# Antibody variants against a BolA family regulator

Our target was the BolA family transcriptional regulator from a Marinimicrobia bacterium.

Target sequence: MLDQIEKQIRANLDVSHFEIRDDSEMHSGHSGNSSGGGHFTALIVSADFHGLPLLKRHRLVYHALGDLMGGSIHAFSMKTLTPDEIDSD

Starting Fv, with heavy (HC) and light (LC) chains each numbered sequentially: VH: EVQLVESGGGLVQPGGSLRLSCAASGFTFSDNPMNWVRQAPGKGLEWVGEIKNKADSYTTHYAESVKGRFTISRDDSKNSLYLQMNSLKTEDTAVYYCARLFVIYDEQFPYPRGLNPWGQGTTVTVSS VL: DIVMTQTPLSLSVTPGQPASISCKSSQSLVNDDDEILLNWVLQKPGQSPQRLIYEASYRASGVPDRFSGSGSGTDFTLKISRVEAEDVGVYYCMQDLKGITFGQGTKLEIK

Backbone model:
Amino acid sequence: MLDQIEKQIRANLDVSHFEIRDDSEMHSGHSGNSSGGGHFTALIVSADFHGLPLLKRHRLVYHALGDLMGGSIHAFSMKTLTPDEIDSD
Amino acid sequence: EVQLVESGGGLVQPGGSLRLSCAASGFTFSDNPMNWVRQAPGKGLEWVGEIKNKADSYTTHYAESVKGRFTISRDDSKNSLYLQMNSLKTEDTAVYYCARLFVIYDEQFPYPRGLNPWGQGTTVTVSS
Amino acid sequence: DIVMTQTPLSLSVTPGQPASISCKSSQSLVNDDDEILLNWVLQKPGQSPQRLIYEASYRASGVPDRFSGSGSGTDFTLKISRVEAEDVGVYYCMQDLKGITFGQGTKLEIK
């Protein structure tokens, strides 16, 4: 699953750095995984985010993920940075 | 598999009442606004109404043609959507579909992506 | 209420030829975030409606790339570059900016 997510994102965005983990073990869980989708957390560094506010960056990622959202992916938490923004840590 | 299944359709006389149910599976029902859409014989799709999720206080909205006669409710613990139809008229004859307004969950920026999925429909016939 | 107007209401196409369907809204479908809340829905004969296009131009999963949507504001177009027999049905535009309203539908037939 993680490899499929990375492949899908890299096919649609110019990604210079990508990290992802599966957080589906959420124990605050009100739903108890009744629907079957996973919860993932990613760091995505892309020049395609340049000039975009945070909302638009998230939209680009959701468009890249396509129908994986709402199927295999229940929730997708992300940090979206440009290459320039990495150097500001 | 994401599914919606309607039930409760049938033949009813004008002025009567009927309650439709929609059972949901394969997704987190409580996160999504739900809708009823109908289609009269040989006609196009007509929105009937919506019910929001818990985050939006289960607020309901209705088409003018049904306002005051129809009531939408949901039971998130049973993954079920309901349509109570009162004071039925012959022009209410239709196939009734339930449909999920698909919203991508995002802690900061919820993102609606249209009606998906749709159920198979249940037929309501209002005739004397 | 937002009124959705489709043209043509009926379309008969030779297999392999292109088709185009127009949808016009009575007010802009662009929200405060510059997103276009226009959808296309297909109902094949004897079937339930199914999502085809969302946000004016994004294809739903499993929708062939011969389908494309375009437009913004009040004027929208659905194009099929090469119609196939499986494309027959009724196409609806639908807005979800303020409530939900559908166009009248466009029936696509093979001639």

All the structures and binding effects here came from computer prediction, not from experiments.

## 1. LC E55D

We begin in CDR-L2, where the first replacement shortened LC Glu55, which only grazed the target's His63. The variant ranked higher and became the current lead. Asp55 hydrogen-bonded to His63, perhaps because the shorter side chain placed its carboxylate better. Elsewhere, LC Asp34 gained a salt bridge to target Lys56, and HC Tyr111 a hydrogen bond to the backbone of target Leu55.

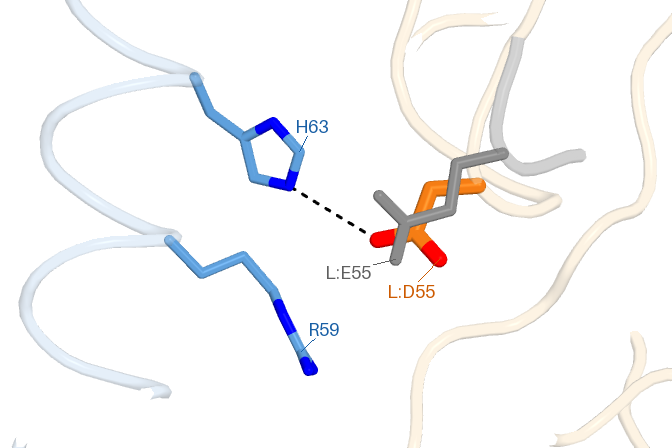
LC E55D beside target Arg59 and His63, with the old side chain gray, the new one orange and target residues blue. Dashes in these pictures mark polar contacts in a single prediction; some don't hold up in repeat predictions, and the text doesn't count them.

## 2. HC Q108Y

In CDR-H3, HC Gln108, resting against target Leu54, became tyrosine. A stronger binder was predicted, and this became the current lead. Tyr108 kept Leu54 and also reached target His58, suggesting that a broad ring covered this helical surface more fully.

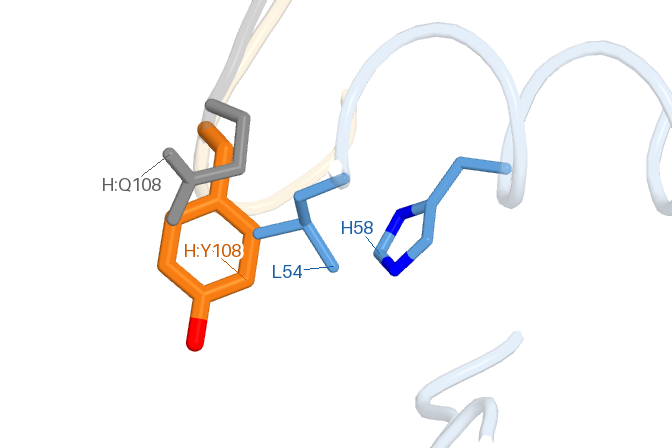
HC Q108Y with target Leu54 and His58.

## 3. HC F109V

Next door, HC Phe109 lay against target Leu55 and was changed to valine. This ranked lower, so phenylalanine stayed. Val109 still touched Leu55, and its backbone hydrogen-bonded to target Arg59, but HC Tyr111 lost its bond to Leu55 and its contact with target His58. The larger ring may have helped position its neighbor.

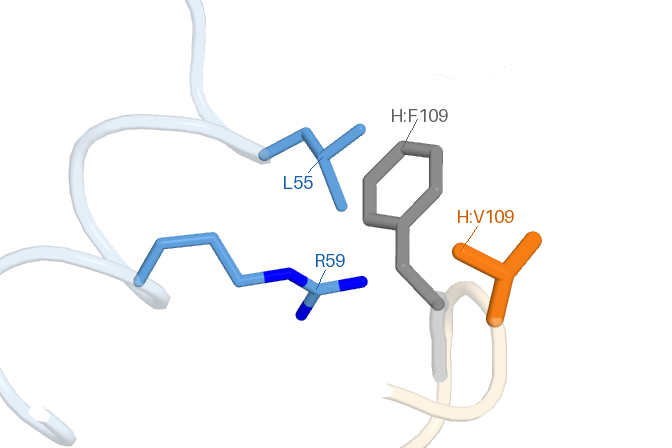
HC F109V with target Leu55 and Arg59.

## 4. LC D33I

In CDR-L1, LC Asp33 also touched target Leu55. What would isoleucine do there? The ranking hardly moved, and the current lead was kept. Ile33 met the same leucine, while HC Phe109 picked up target Leu54. Apparently, a hydrophobic side chain offered little advantage here.

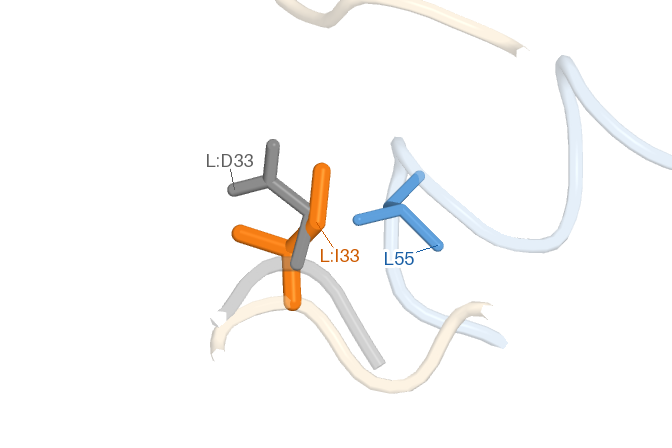
LC D33I with target Leu55.

## 5. HC R100N

Asparagine replaced HC Arg100, a CDR-H3 residue that hydrogen-bonded to the backbone of Gly70 in a target loop. The variant ranked far lower and was dropped. It could not be placed reliably on the target, so we can only suspect that asparagine lacked the necessary reach.

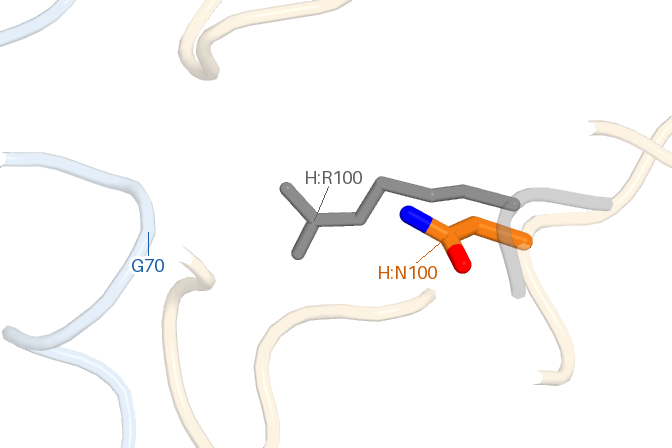
HC R100N near target Gly70, with the variant laid onto the earlier design's pose.

## 6. HC D106G

HC Asp106, in CDR-H3, hydrogen-bonded to target His58 and Tyr62 and leaned against the latter. With glycine in its place, a much weaker binder was expected, and aspartate stayed. Gly106 merely brushed Tyr62, and hydrogen bonds from HC Thr28 to target His74 and LC Ser61 to the target's Asp67 backbone also disappeared. Losing the carboxylate probably removed an anchor, and glycine may have loosened the loop.

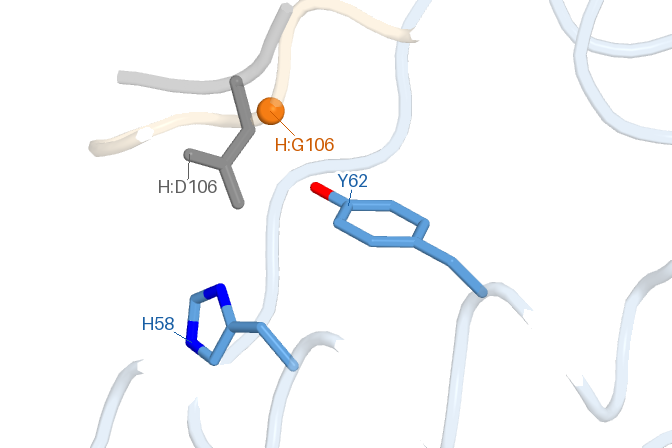
HC D106G with target His58 and Tyr62.

## 7. HC Y111T

Threonine was tried for HC Tyr111, which stretched from CDR-H3 across target Leu55, His58, Arg59 and Tyr62 and bonded to the Leu55 backbone. It ranked far below the current lead and was set aside. Only faint contacts with Arg59 and Tyr62 survived, presumably because threonine was too small to span successive helical turns.

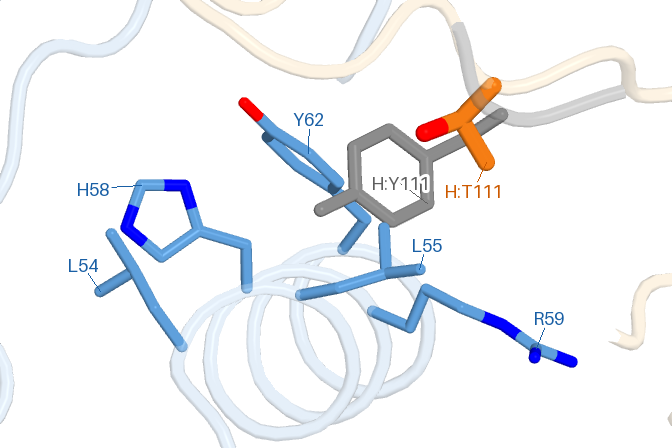
HC Y111T with target Leu54, Leu55, His58, Arg59 and Tyr62.

## 8. HC I104A

Also in CDR-H3, HC Ile104 nestled against target Tyr62 and Met69. Changing it to alanine gave a far weaker predicted binder, which was not kept. No dependable binding arrangement emerged, but a single methyl group plausibly left that hydrophobic space unfilled.

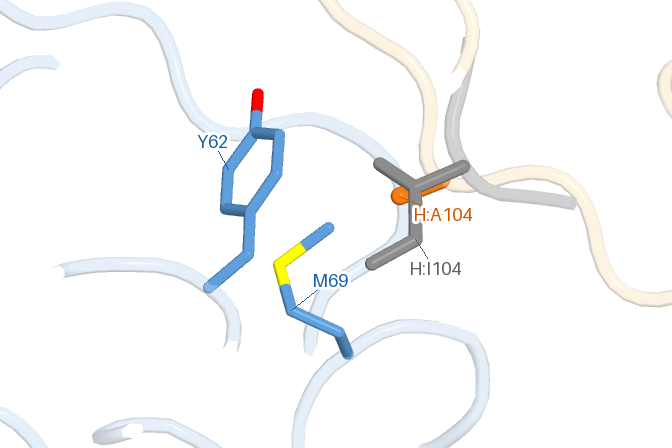
HC I104A with target Tyr62 and Met69.

## 9. LC Y58T

Back in CDR-L2, threonine replaced LC Tyr58, which lay against target His63. The variant ranked lower, and tyrosine remained. Thr58 still touched His63, but LC Tyr54 lost its hydrogen bond to that histidine, LC Ser61 its bond to the target's Asp67 backbone, and HC Tyr111 its contact with target His58. The ring may have supported this surrounding network.

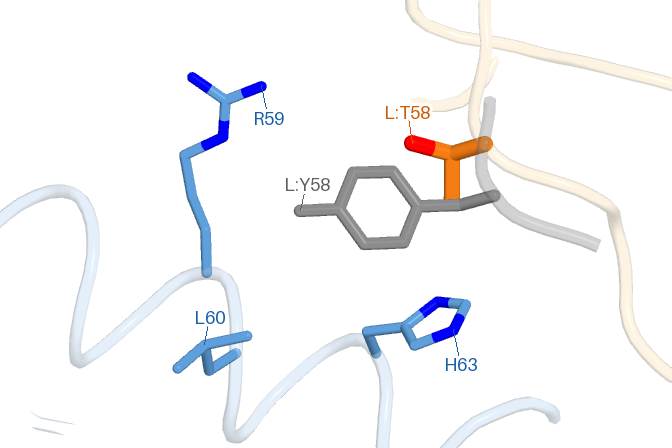
LC Y58T with target Arg59, Leu60 and His63.

## 10. HC Y111H

We return to HC Tyr111, lying along the target helix from Leu55 to Tyr62, this time with histidine. It was expected to be a weaker binder, leaving the current lead unchanged. His111 held target His58 and Tyr62 but lost Leu55 and Arg59. A smaller ring seemed to do part of tyrosine's job, consistent with a milder penalty than threonine's.

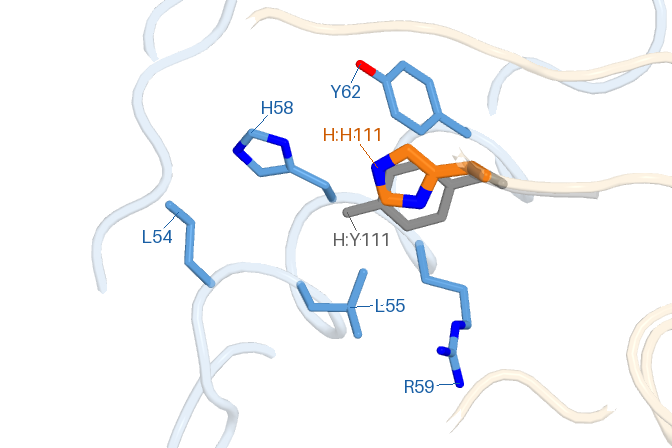
HC Y111H with target Leu54, Leu55, His58, Arg59 and Tyr62.

## 11. HC F102W

HC Phe102 of CDR-H3, covering target loop residues Met69 and Gly70, became tryptophan. This ranked lower and went no further. Trp102 retained only Met69, and LC Ser61 lost its bond to the target's Asp67 backbone. Perhaps the bulkier ring could not sit as closely against the loop.

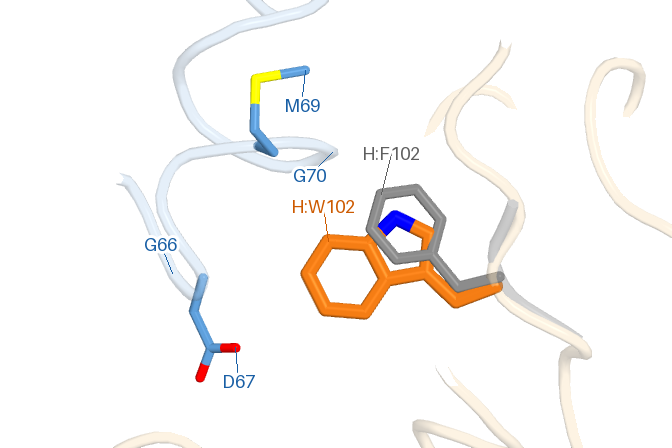
HC F102W with target Gly66, Asp67, Met69 and Gly70.

## 12. LC E35I

In CDR-L1, LC Glu35 formed a salt bridge with target Arg59, and isoleucine took its place. The variant ranked higher and became the current lead.

Ile35 rested against Arg59, whose long side chain offers nonpolar surface as well as charge. LC Asp55 now had a salt bridge to that arginine. HC Asp106 and Phe109 gained packing against target His58, and Phe109 against Arg59 too. Tighter packing may have outweighed the losses: HC Tyr111's Leu55 bond and His58 contact, and framework LC Arg51's salt bridge to target Asp67.

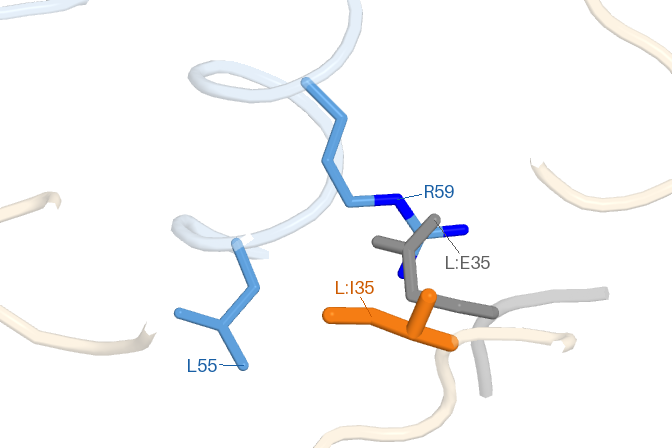
LC E35I with target Leu55 and Arg59.

## 13. HC Y111F

HC Tyr111 now touched target Arg59 and Tyr62, and phenylalanine removed just its hydroxyl. The prediction was a weaker binder, so tyrosine stayed. Phe111 actually touched more, adding target Leu55 and His58, while contacts elsewhere were both gained and lost, with HC Phe109 leaving His58 and Arg59. These contacts did not clearly explain the result.

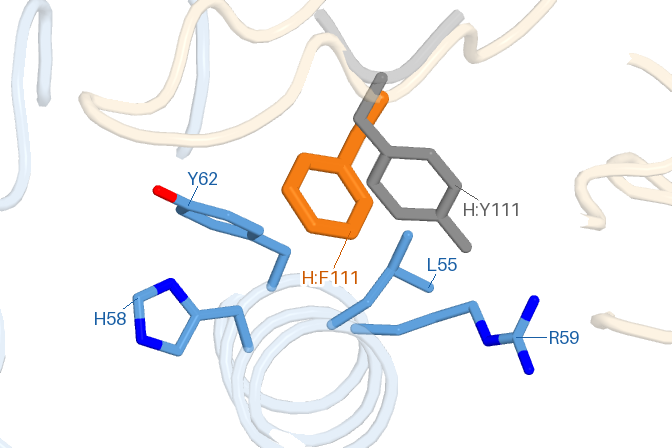
HC Y111F with target Leu55, His58, Arg59 and Tyr62.

## 14. LC D55Y

LC Asp55, the salt-bridge partner of target Arg59, was changed to tyrosine. The ranking fell sharply, and the replacement was discarded. The modelled complex was too uncertain to interpret, though lost charge pairing and added bulk were both plausible causes.

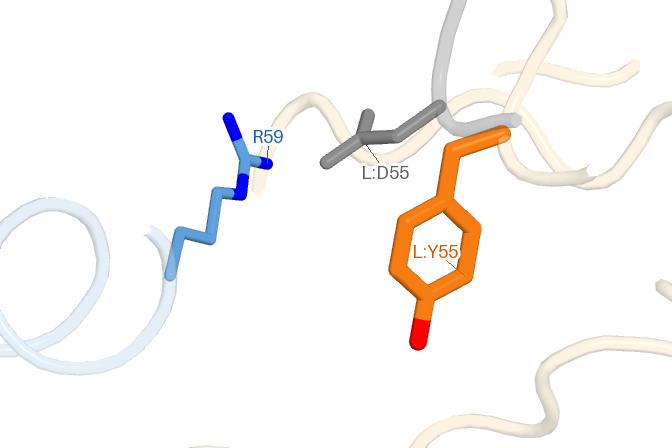
LC D55Y with target Arg59.

## 15. HC Y108S

Serine then replaced HC Tyr108, which covered target Leu54 and His58. This ranked far lower, and the current lead stood. Ser108 made no lasting target contact, HC Phe109 slipped off His58 and Arg59, and LC Asp34's backbone lost its bond to Arg59. Together with the earlier glutamine, this suggested that reach and broad surface both mattered.

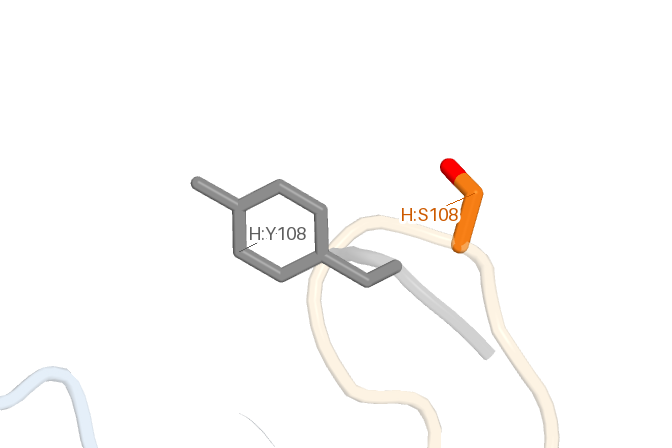
HC Y108S, with the old binder laid onto the new pose and no target residue close enough to draw.

## 16. LC Y58R

What about arginine for LC Tyr58, against target His63? A much weaker binder was predicted, so it was not adopted. Arg58 still touched His63, and LC Arg51 regained its salt bridge to target Asp67, leaving the drop unexplained by contacts. As with threonine, the missing aromatic ring may have mattered.

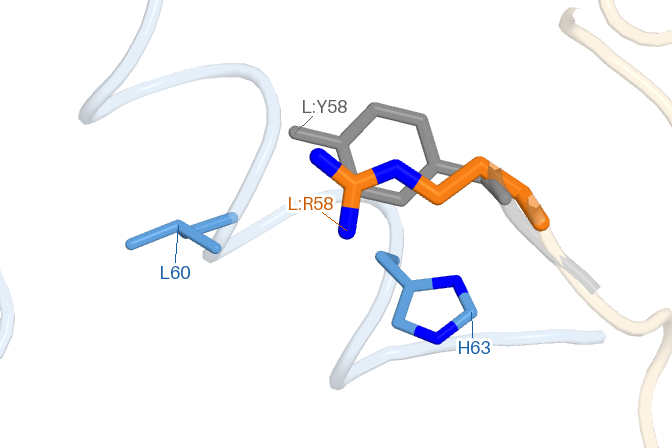
LC Y58R with target Leu60 and His63.

## 17. HC T28P

In CDR-H1, proline replaced HC Thr28, which touched target loop residue His74. The variant ranked about level with the current lead, which was retained. Pro28 kept that contact, suggesting that either compact side chain sufficed.

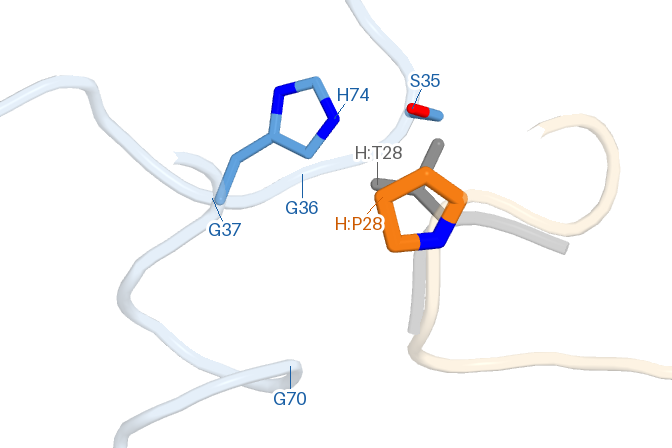
HC T28P with target Ser35, Gly36, Gly37, Gly70 and His74.

## The resulting design and what the target favors

The best design carried LC E55D, HC Q108Y and LC E35I. It ranked far higher than the start, with moderate confidence in its predicted interface.

Final sequences: VH: EVQLVESGGGLVQPGGSLRLSCAASGFTFSDNPMNWVRQAPGKGLEWVGEIKNKADSYTTHYAESVKGRFTISRDDSKNSLYLQMNSLKTEDTAVYYCARLFVIYDEYFPYPRGLNPWGQGTTVTVSS VL: DIVMTQTPLSLSVTPGQPASISCKSSQSLVNDDDIILLNWVLQKPGQSPQRLIYDASYRASGVPDRFSGSGSGTDFTLKISRVEAEDVGVYYCMQDLKGITFGQGTKLEIK

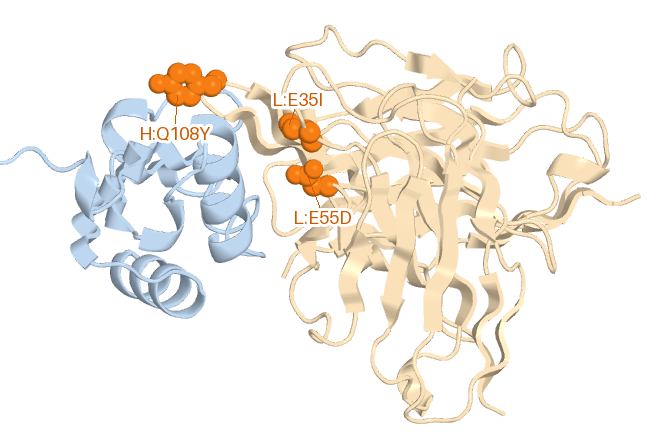
The final complex, with the target pale blue, the binder pale orange and side chains that differ from the start as orange spheres.

So what should we take away? The predictions favored a CDR-H3 that laid aromatic rings along the target helix from Leu54 to Tyr62: HC Tyr108, Phe109 and Tyr111, the last preferred even over phenylalanine. They also favored HC Asp106 for hydrogen bonding to target His58 and Tyr62, hydrophobic HC Ile104 and Phe102 around target Met69, and the long HC Arg100 reaching the target's Gly70 backbone.

On the light chain, they favored a short acid at LC 55 and a hydrophobic residue at LC 35, sharing target Arg59, with LC Tyr58 against target His63. HC 28 and LC 33 each tolerated the one replacement tried. The predictions argued against shrinking the CDR-H3 contact residues, enlarging HC Phe102, putting a bulky neutral ring at LC 55, or giving up the ring at LC 58.